Editing a minibinder against the Gp138 N-terminal domain

The starting design is an 87-residue, four-helix minibinder set against a phage protein, the Gp138 N-terminal domain-containing protein.

Target: MAQLDKSLNGWLENALRQLHTATIGRVTSYDKDRRRATIQPLIMQKMMSSAPSPHAVLTDVPVLFQRYEVDGTEKEYVPAIQQGDVVLLVCVERAMDQSLNGAMAYPDSRRRHSLADAVVVGVIT

Starting design: SNNSHISNKNMLKLTKMVIDAYENGGDFVKVFEDLLNEQVEKHGYDKKEAERHIKMAKSLKTEEERKDFIDIMKILRFLMMLILAQQ

Predicted starting complex, target first:
């Protein structure tokens, strides 16, 4: 097992790097009426011996907002993200587009752990 | 693709063919060796890395060791299927 793991570890690591859970990106633009951002992912990808290269720009990325109650009054915190912000992105496990309106759906796409299904969850800097 | 990289599609092919050979009672180590040598010769995969993998596969002596190797091939096949489905 240990020798087997060492020999094939690079292939497993390369495969795992292609499945996304969370990452960081820079906001290149934000449409506040739609609460959708255009994001440049900042952690570059690297094929084994090649030079690092950037991921493609992500478009129409939903931006998380918050709603909570203070003394019986509902408060909504509107996202104030702006160009240049560094944000945390969380990637939904499957394609999310059919369920964003609250419907239960089995997704038509076979995408899993994809940057195409990222959500901005907060500003880091 | 680059010279020291096995493409996702070729990794899927390699893992599927190795698993199929094992399940049909064939010489899965020979299939593995032939496919890796093809990667070196036709796709520029690093020769030292290929030799290391082939040497490891030839060192599998017990059925438990062979099953462990095939289990990793199955994991890689599954991961390649997930990744290719993103497209």
């Amino acid at each position: 097992m240990a020798q087997l793991d060492k020999s094939l570890n690079g292939w497993l690591e390369n495969a795992l790097r292609q499945l996304h859970t969370a990452t960081i990106g820079r906001v290149t633009s934000y449409d506040k009426d739609r609460r959708r951002a255009t994001i440049q992912p900042l952690i570059m990808q690297k094929m084994m011996s090649s030079a690092p290269s950037p991921h493609a720009v992500l478009t129409d990325v939903p931006v998380l907002f918050q709603r909570y109650e203070v003394d019986g009054t509902e408060k909504e915190y509107v996202p104030a993200i702006q160009q240049g912000d560094v944000v945390l992105l969380v990637c939904v496990e499957r394609a999310m587009d059919q369920s964003l309106n609250g419907a239960m759906a089995y997704p038509d796409s076979r995408r899993r752990h994809s940057l195409a299904d990222a959500v901005v969850v907060g500003v880091i800097t | 693709s680059n010279n020291s990289h096995i493409s996702n599609k070729n990794m899927l092919k390699l893992t599927k063919m190795v698993i199929d050979a094992y399940e049909n009672g064939g010489d899965f180590v020979k299939v593995f060796e032939d496919l890796l040598n093809e990667q070196v010769e036709k796709h520029g995969y690093d020769k030292k890395e290929a030799e290391r993998h082939i040497k490891m596969a030839k060192s599998l002596k017990t059925e438990e060791e062979r099953k462990d190797f095939i289990d990793i091939m199955k994991i890689l096949r599954f991961l390649m299927m997930l990744i290719l489905a993103q497209q």

Binder helices 3 and 4 lie along a target helix bearing L4, L8, W11 and A15, while helices 1 and 2 help surround W11. The end of helix 4 reaches the target's R110–S114 loop, and the binder's N-terminal loop meets target M47 and S49. All structures and binding outcomes here are computed, not measured. Each round edits the incumbent, the best design so far, and is compared with it.

Round 1: what does N8S+F32S+A85V do?

Result: It ranks far worse. In the starting design, N8 on helix 1 hydrogen-bonds to target Q18, F32 on helix 2 rests against target W11, and A85 on helix 4 touches target R110. The variant has no reliable pose, so the cause is unclear.

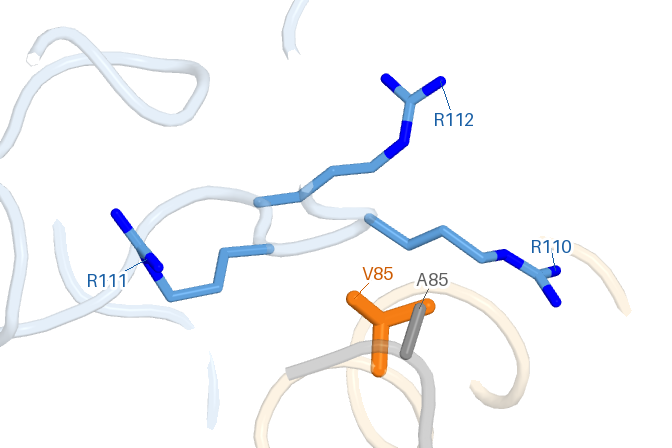
A85V near target R110, R111 and R112, with the old side chain gray, the new one orange and target residues blue. Here and below, any dashes link polar atoms that lie close in one sampled model; the description keeps to bonds found in a majority of the models.

Round 2: how does L76F+F78E+L82D, all on helix 4, fare?

Result: It outperforms the start in silico and becomes the incumbent. F76 keeps the leucine's contacts with target W11 and L12 and adds L8. Where F78 had no stable partner, E78 forms a salt bridge and a backbone hydrogen bond with target R110. D82 gives up packing against target L19 but pairs with R110 and R112. Acids plausibly suit this positively charged loop, though no edit is isolated.

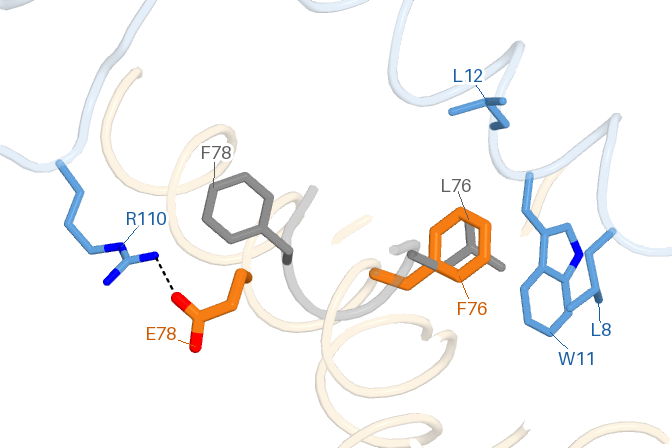
L76F and F78E with target L8, W11, L12 and R110.

Round 3: what about E65L+F76E+D82E?

Result: Predicted binding is far worse, and the model cannot place the binder confidently. On helix 4, E65 had no lasting contact, and D82E lengthens an acid that paired with the target's arginines. F76E is the likeliest culprit, putting a charge where a ring met hydrophobic target L8, W11 and L12.

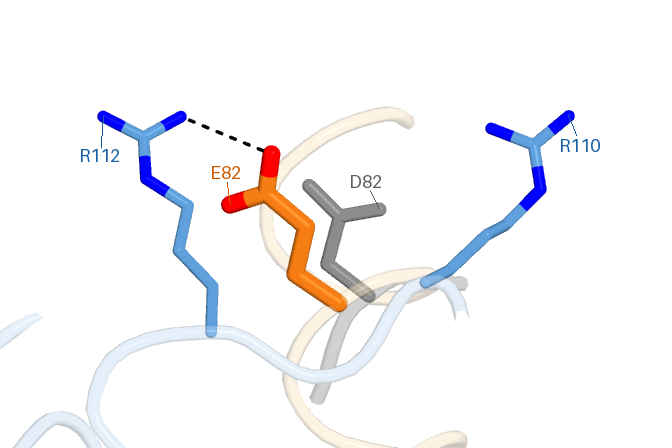
D82E beside target R110 and R112.

Round 4: where does M11L+E78F land?

Result: It underperforms in silico. On helix 1, leucine touches target W11 as methionine did, though binder M73 loses its contact there. F78 leans on target R110 but drops the salt bridge and hydrogen bond, a plausible cost.

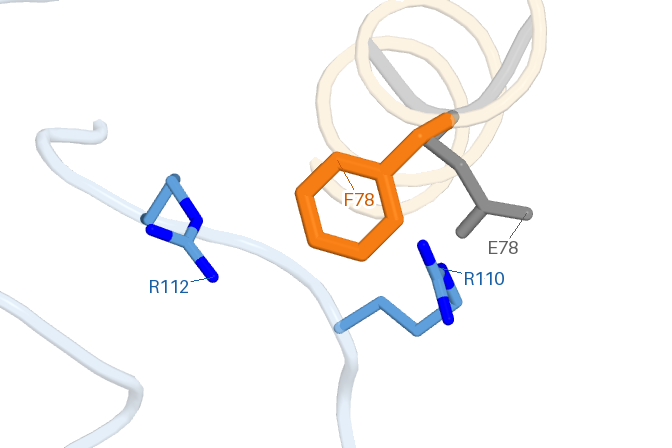
E78F beside target R110 and R112.

Round 5: what comes of N8T+F76D?

Result: The pair falls far behind in the prediction, with no dependable pose. It replaces the binder asparagine that bonded to target Q18 and again puts an acid at position 76. Burying a charge among hydrophobic side chains is costly, which could explain both this round and round 3.

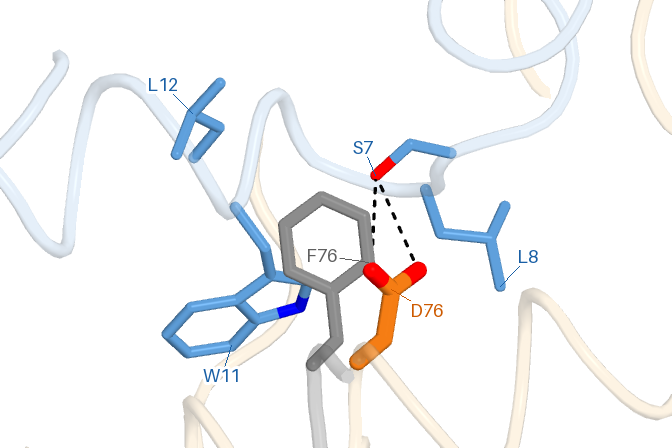
F76D with target S7, L8, W11 and L12.

Round 6: how does N2H+Q86G compare?

Result: It is predicted to bind better, and both edits carry forward. In the N-terminal loop, H2 grazes target S49, where N2 had no steady partner. At the end of helix 4, Q86 had hydrogen-bonded to the backbone of target Q18 and R112. G86 instead bonds through its own backbone to target S114, and binder Q87 picks up Q18. Removing the side chain may let the tail settle better.

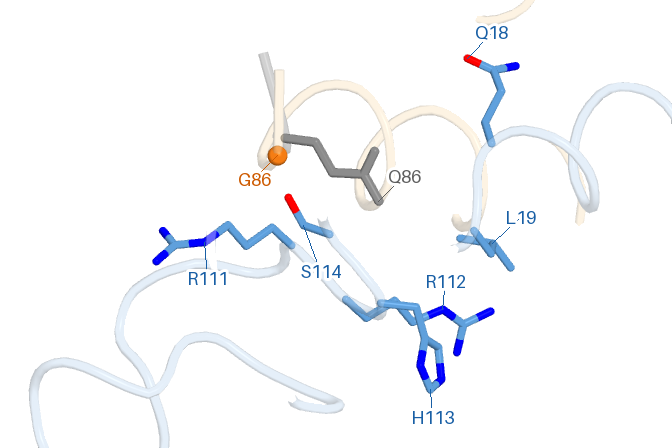
Q86G with target Q18, L19 and R111 through S114.

Round 7: what happens with H53F+F76L?

Result: This design ranks better and takes over as incumbent. On helix 3, F53 gives up the histidine's hydrogen bonds to target S7 and packs against S7, L8 and W11, a largely nonpolar patch that should suit it. The restored L76 no longer reaches target L8, but binder I72 and M73 regain it. Binder Y45 loses its hydrogen bond to target W11.

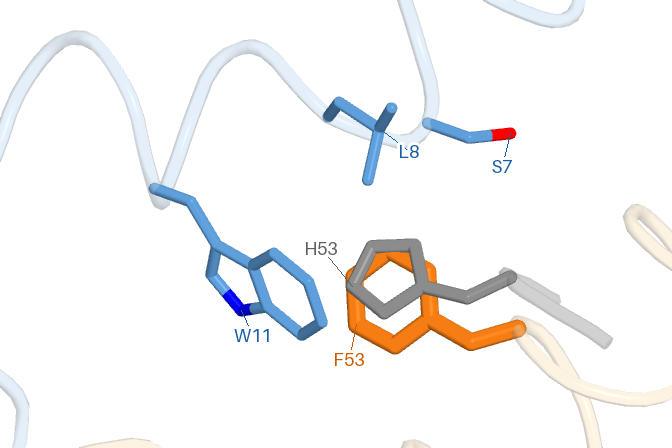
H53F with target S7, L8 and W11.

Round 8: what is the effect of I6F+L36E+D68F?

Result: The trio is predicted to diminish binding sharply. I6 in the N-terminal loop and L36 on helix 2 both touched target W11, and neither replacement does so steadily. On helix 4, position 68 shifts from target M1 to L4, while the binder's loop lets go of target M47 and S49. Reduced cover around the tryptophan probably contributes.

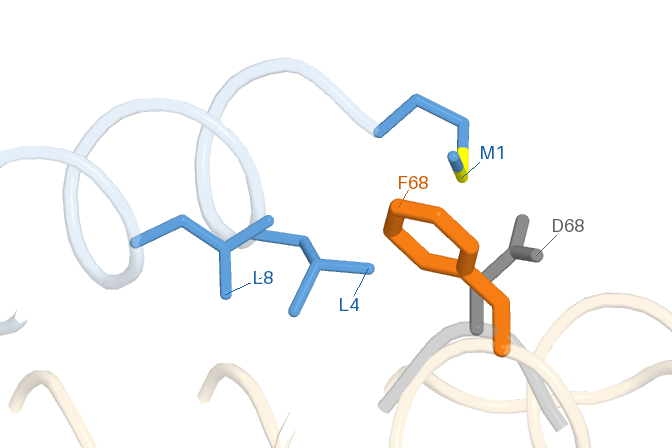
D68F with target M1, L4 and L8.

Round 9: what does E78F+D82L+G86Q do?

Result: Restoring these three starting residues ranks far worse. F78 finds no stable partner, and L82 touches target L19 and R112 without the salt bridges. Q86 bonds to the backbone of target R112 in place of S114, and binder Q87 loses target Q18. This suggests the gains of rounds 2 and 6 rest at least partly on these positions.

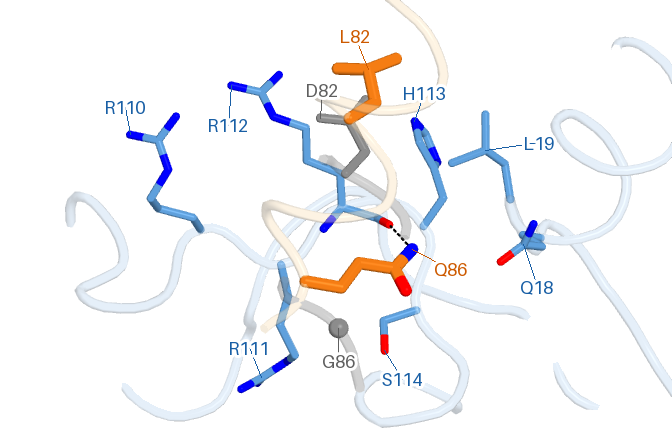
G86Q and D82L with target Q18, L19 and R110 through S114.

Round 10: how about I72V+E78F+G86Q?

Result: It comes out far behind in the prediction. The shorter V72 on helix 4 keeps target L8 but trades L4 for L12. F78 only skims the target's arginines, and the tail rearranges as in round 9. Keeping binder D82 is apparently not enough to offset these changes.

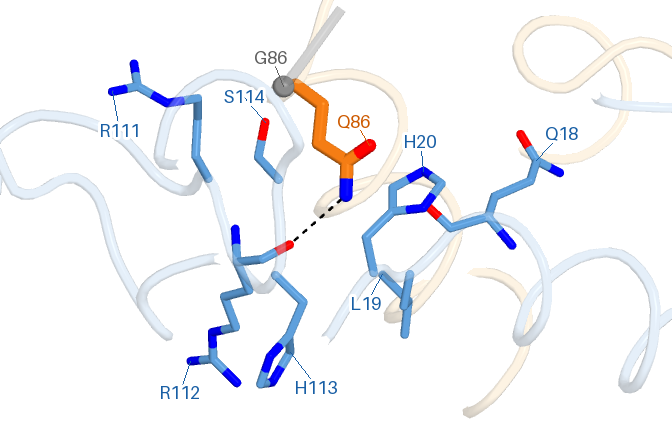
G86Q with target Q18 through H20 and R111 through S114.

Round 11: where does L14F+F53Y rank?

Result: It ranks worse. On helix 1, F14 presses against target W11, which the leucine only grazed. Y53 keeps the ring's packing and adds a hydrogen bond to the backbone of target S7. Binder Y45 regains target W11, while binder S4 loses target S49. The contacts, mostly gains, do not explain the drop.

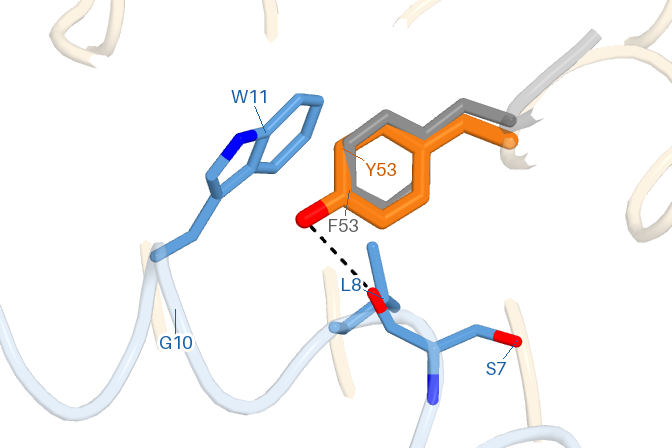
F53Y with target S7, L8, G10 and W11.

Round 12: what does I72H+M81E bring?

Result: The prediction is about level, and the incumbent stays. H72 keeps the contacts with target L4 and L8 and adds a hydrogen bond to D5, but binder D68 now sits near that same acid, a possible repulsion. Further along helix 4, E81 touches target R110 as methionine did, without forming a salt bridge.

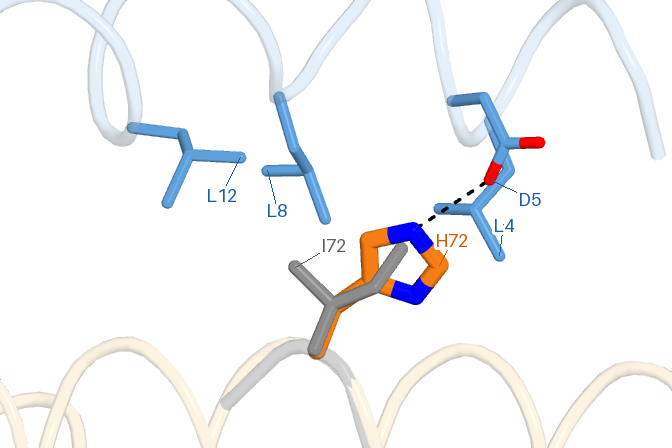
I72H with target L4, D5, L8 and L12.

Round 13: how does I72A+E78F+D82L fare?

Result: It underperforms badly in silico. A72 loses target L4 and hardly reaches L8. With both acids gone, the salt bridges vanish, and binder M81 and A85 slip off target R110 and R111. Helix 4 seems to loosen in two places.

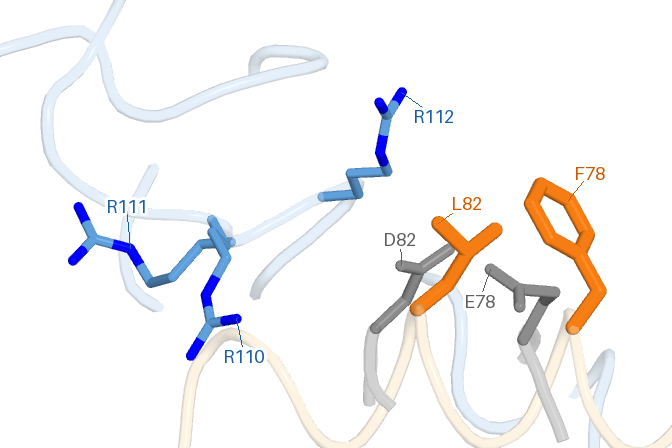
D82L and E78F with target R110, R111 and R112.

Round 14: what comes of S4G+M11L+D82L?

Result: It is predicted to bind far worse. In the N-terminal loop, G4 lacks the serine's backbone bond to target S49, while binder L11 still meets target W11. L82 replaces its salt bridges with packing on target L19 and R112, and the unedited E78 also loses target R110. D82 may therefore help hold its neighbor in position.

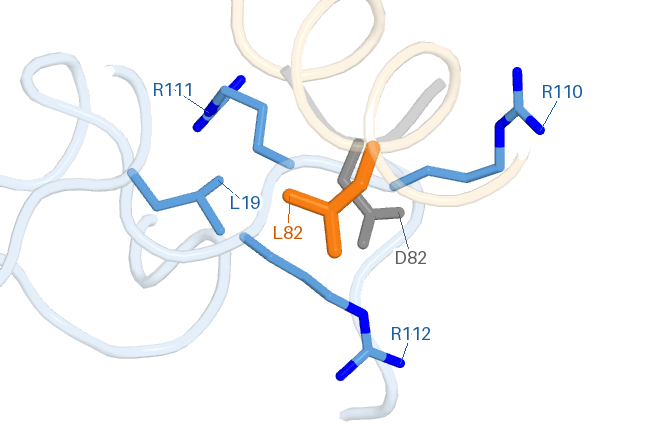
D82L with target L19 and R110 through R112.

Round 15: what about E65F+M73A?

Result: The design ranks far below the incumbent. E65, which by now rests on target M1, becomes a ring that only brushes M1 and L4. Mid-helix 4, A73 loses the methionine's contact with target L8, probably leaving a gap in the hydrophobic interface.

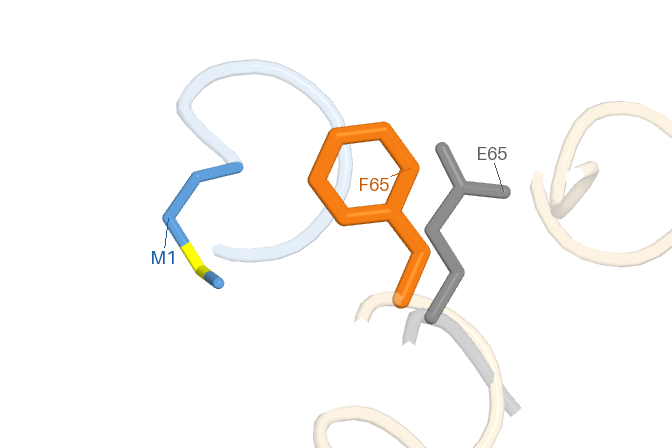
E65F beside target M1.

Round 16: what happens with H5F+G86Q?

Result: Predicted binding drops steeply. In the N-terminal loop, F5 keeps target M47 and adds M48, but binder S4 loses target S49. Q86 again displaces the bonds from the binder's tail to target S114 and Q18. Every return to glutamine so far has ranked far worse, which implicates it, although it always came with other edits.

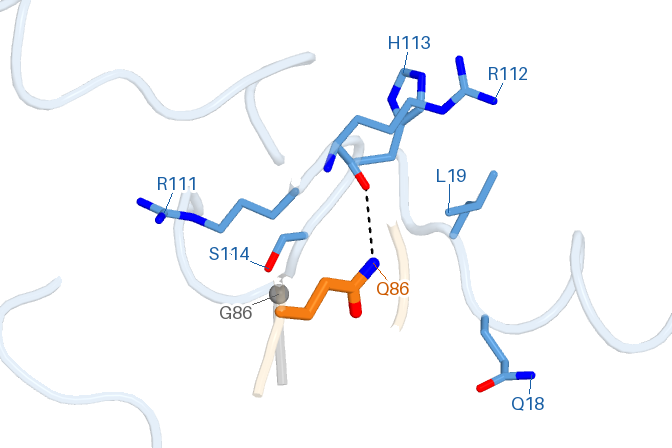
G86Q with target Q18, L19 and R111 through S114.

Round 17: how does M11V+F53D compare?

Result: It comes out behind in the prediction. The shorter V11 loses steady contact with target W11. D53 hydrogen-bonds to target S7 but gives up the ring's packing on L8 and W11. Histidine, tyrosine and aspartate at position 53 all bond to target S7, yet each appears in a design ranking below the phenylalanine one.

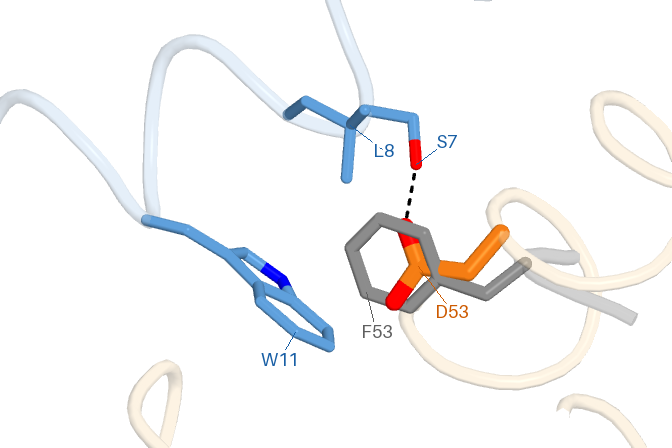
F53D with target S7, L8 and W11.

The best design is the one from round 7, carrying N2H+H53F+F78E+L82D+Q86G. It ranks far better than the start, and its interface is predicted with confidence.

Final design: SHNSHISNKNMLKLTKMVIDAYENGGDFVKVFEDLLNEQVEKHGYDKKEAERFIKMAKSLKTEEERKDFIDIMKILRELMMDILAGQ

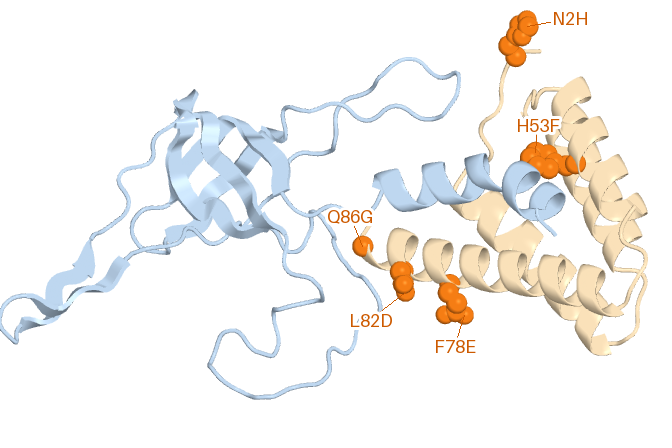
The final complex, with the target pale blue, the binder pale orange and side chains that differ from the start as orange spheres.

Since edits always came in groups, advice on any one position is an inference. Along the target's L4, L8, W11 and L12, the predictions favor close hydrophobic cover: phenylalanine at binder position 53, leucine or phenylalanine at 76, and full-sized side chains at 72 and 73, with histidine apparently tolerated at 72. The best design also keeps I6, M11, F32 and L36 around target W11. At the target's R110 and R112, the predictions favor glutamate at binder position 78 and aspartate at 82, followed by glycine at 86, whose backbone meets target S114 while binder Q87 reaches target Q18.

They disfavor acids at binder positions 36, 53 and 76, alanine at 72 or 73, hydrophobic replacements for the two arginine-facing acids, and glutamine at 86. An added contact alone is no guarantee of a better prediction.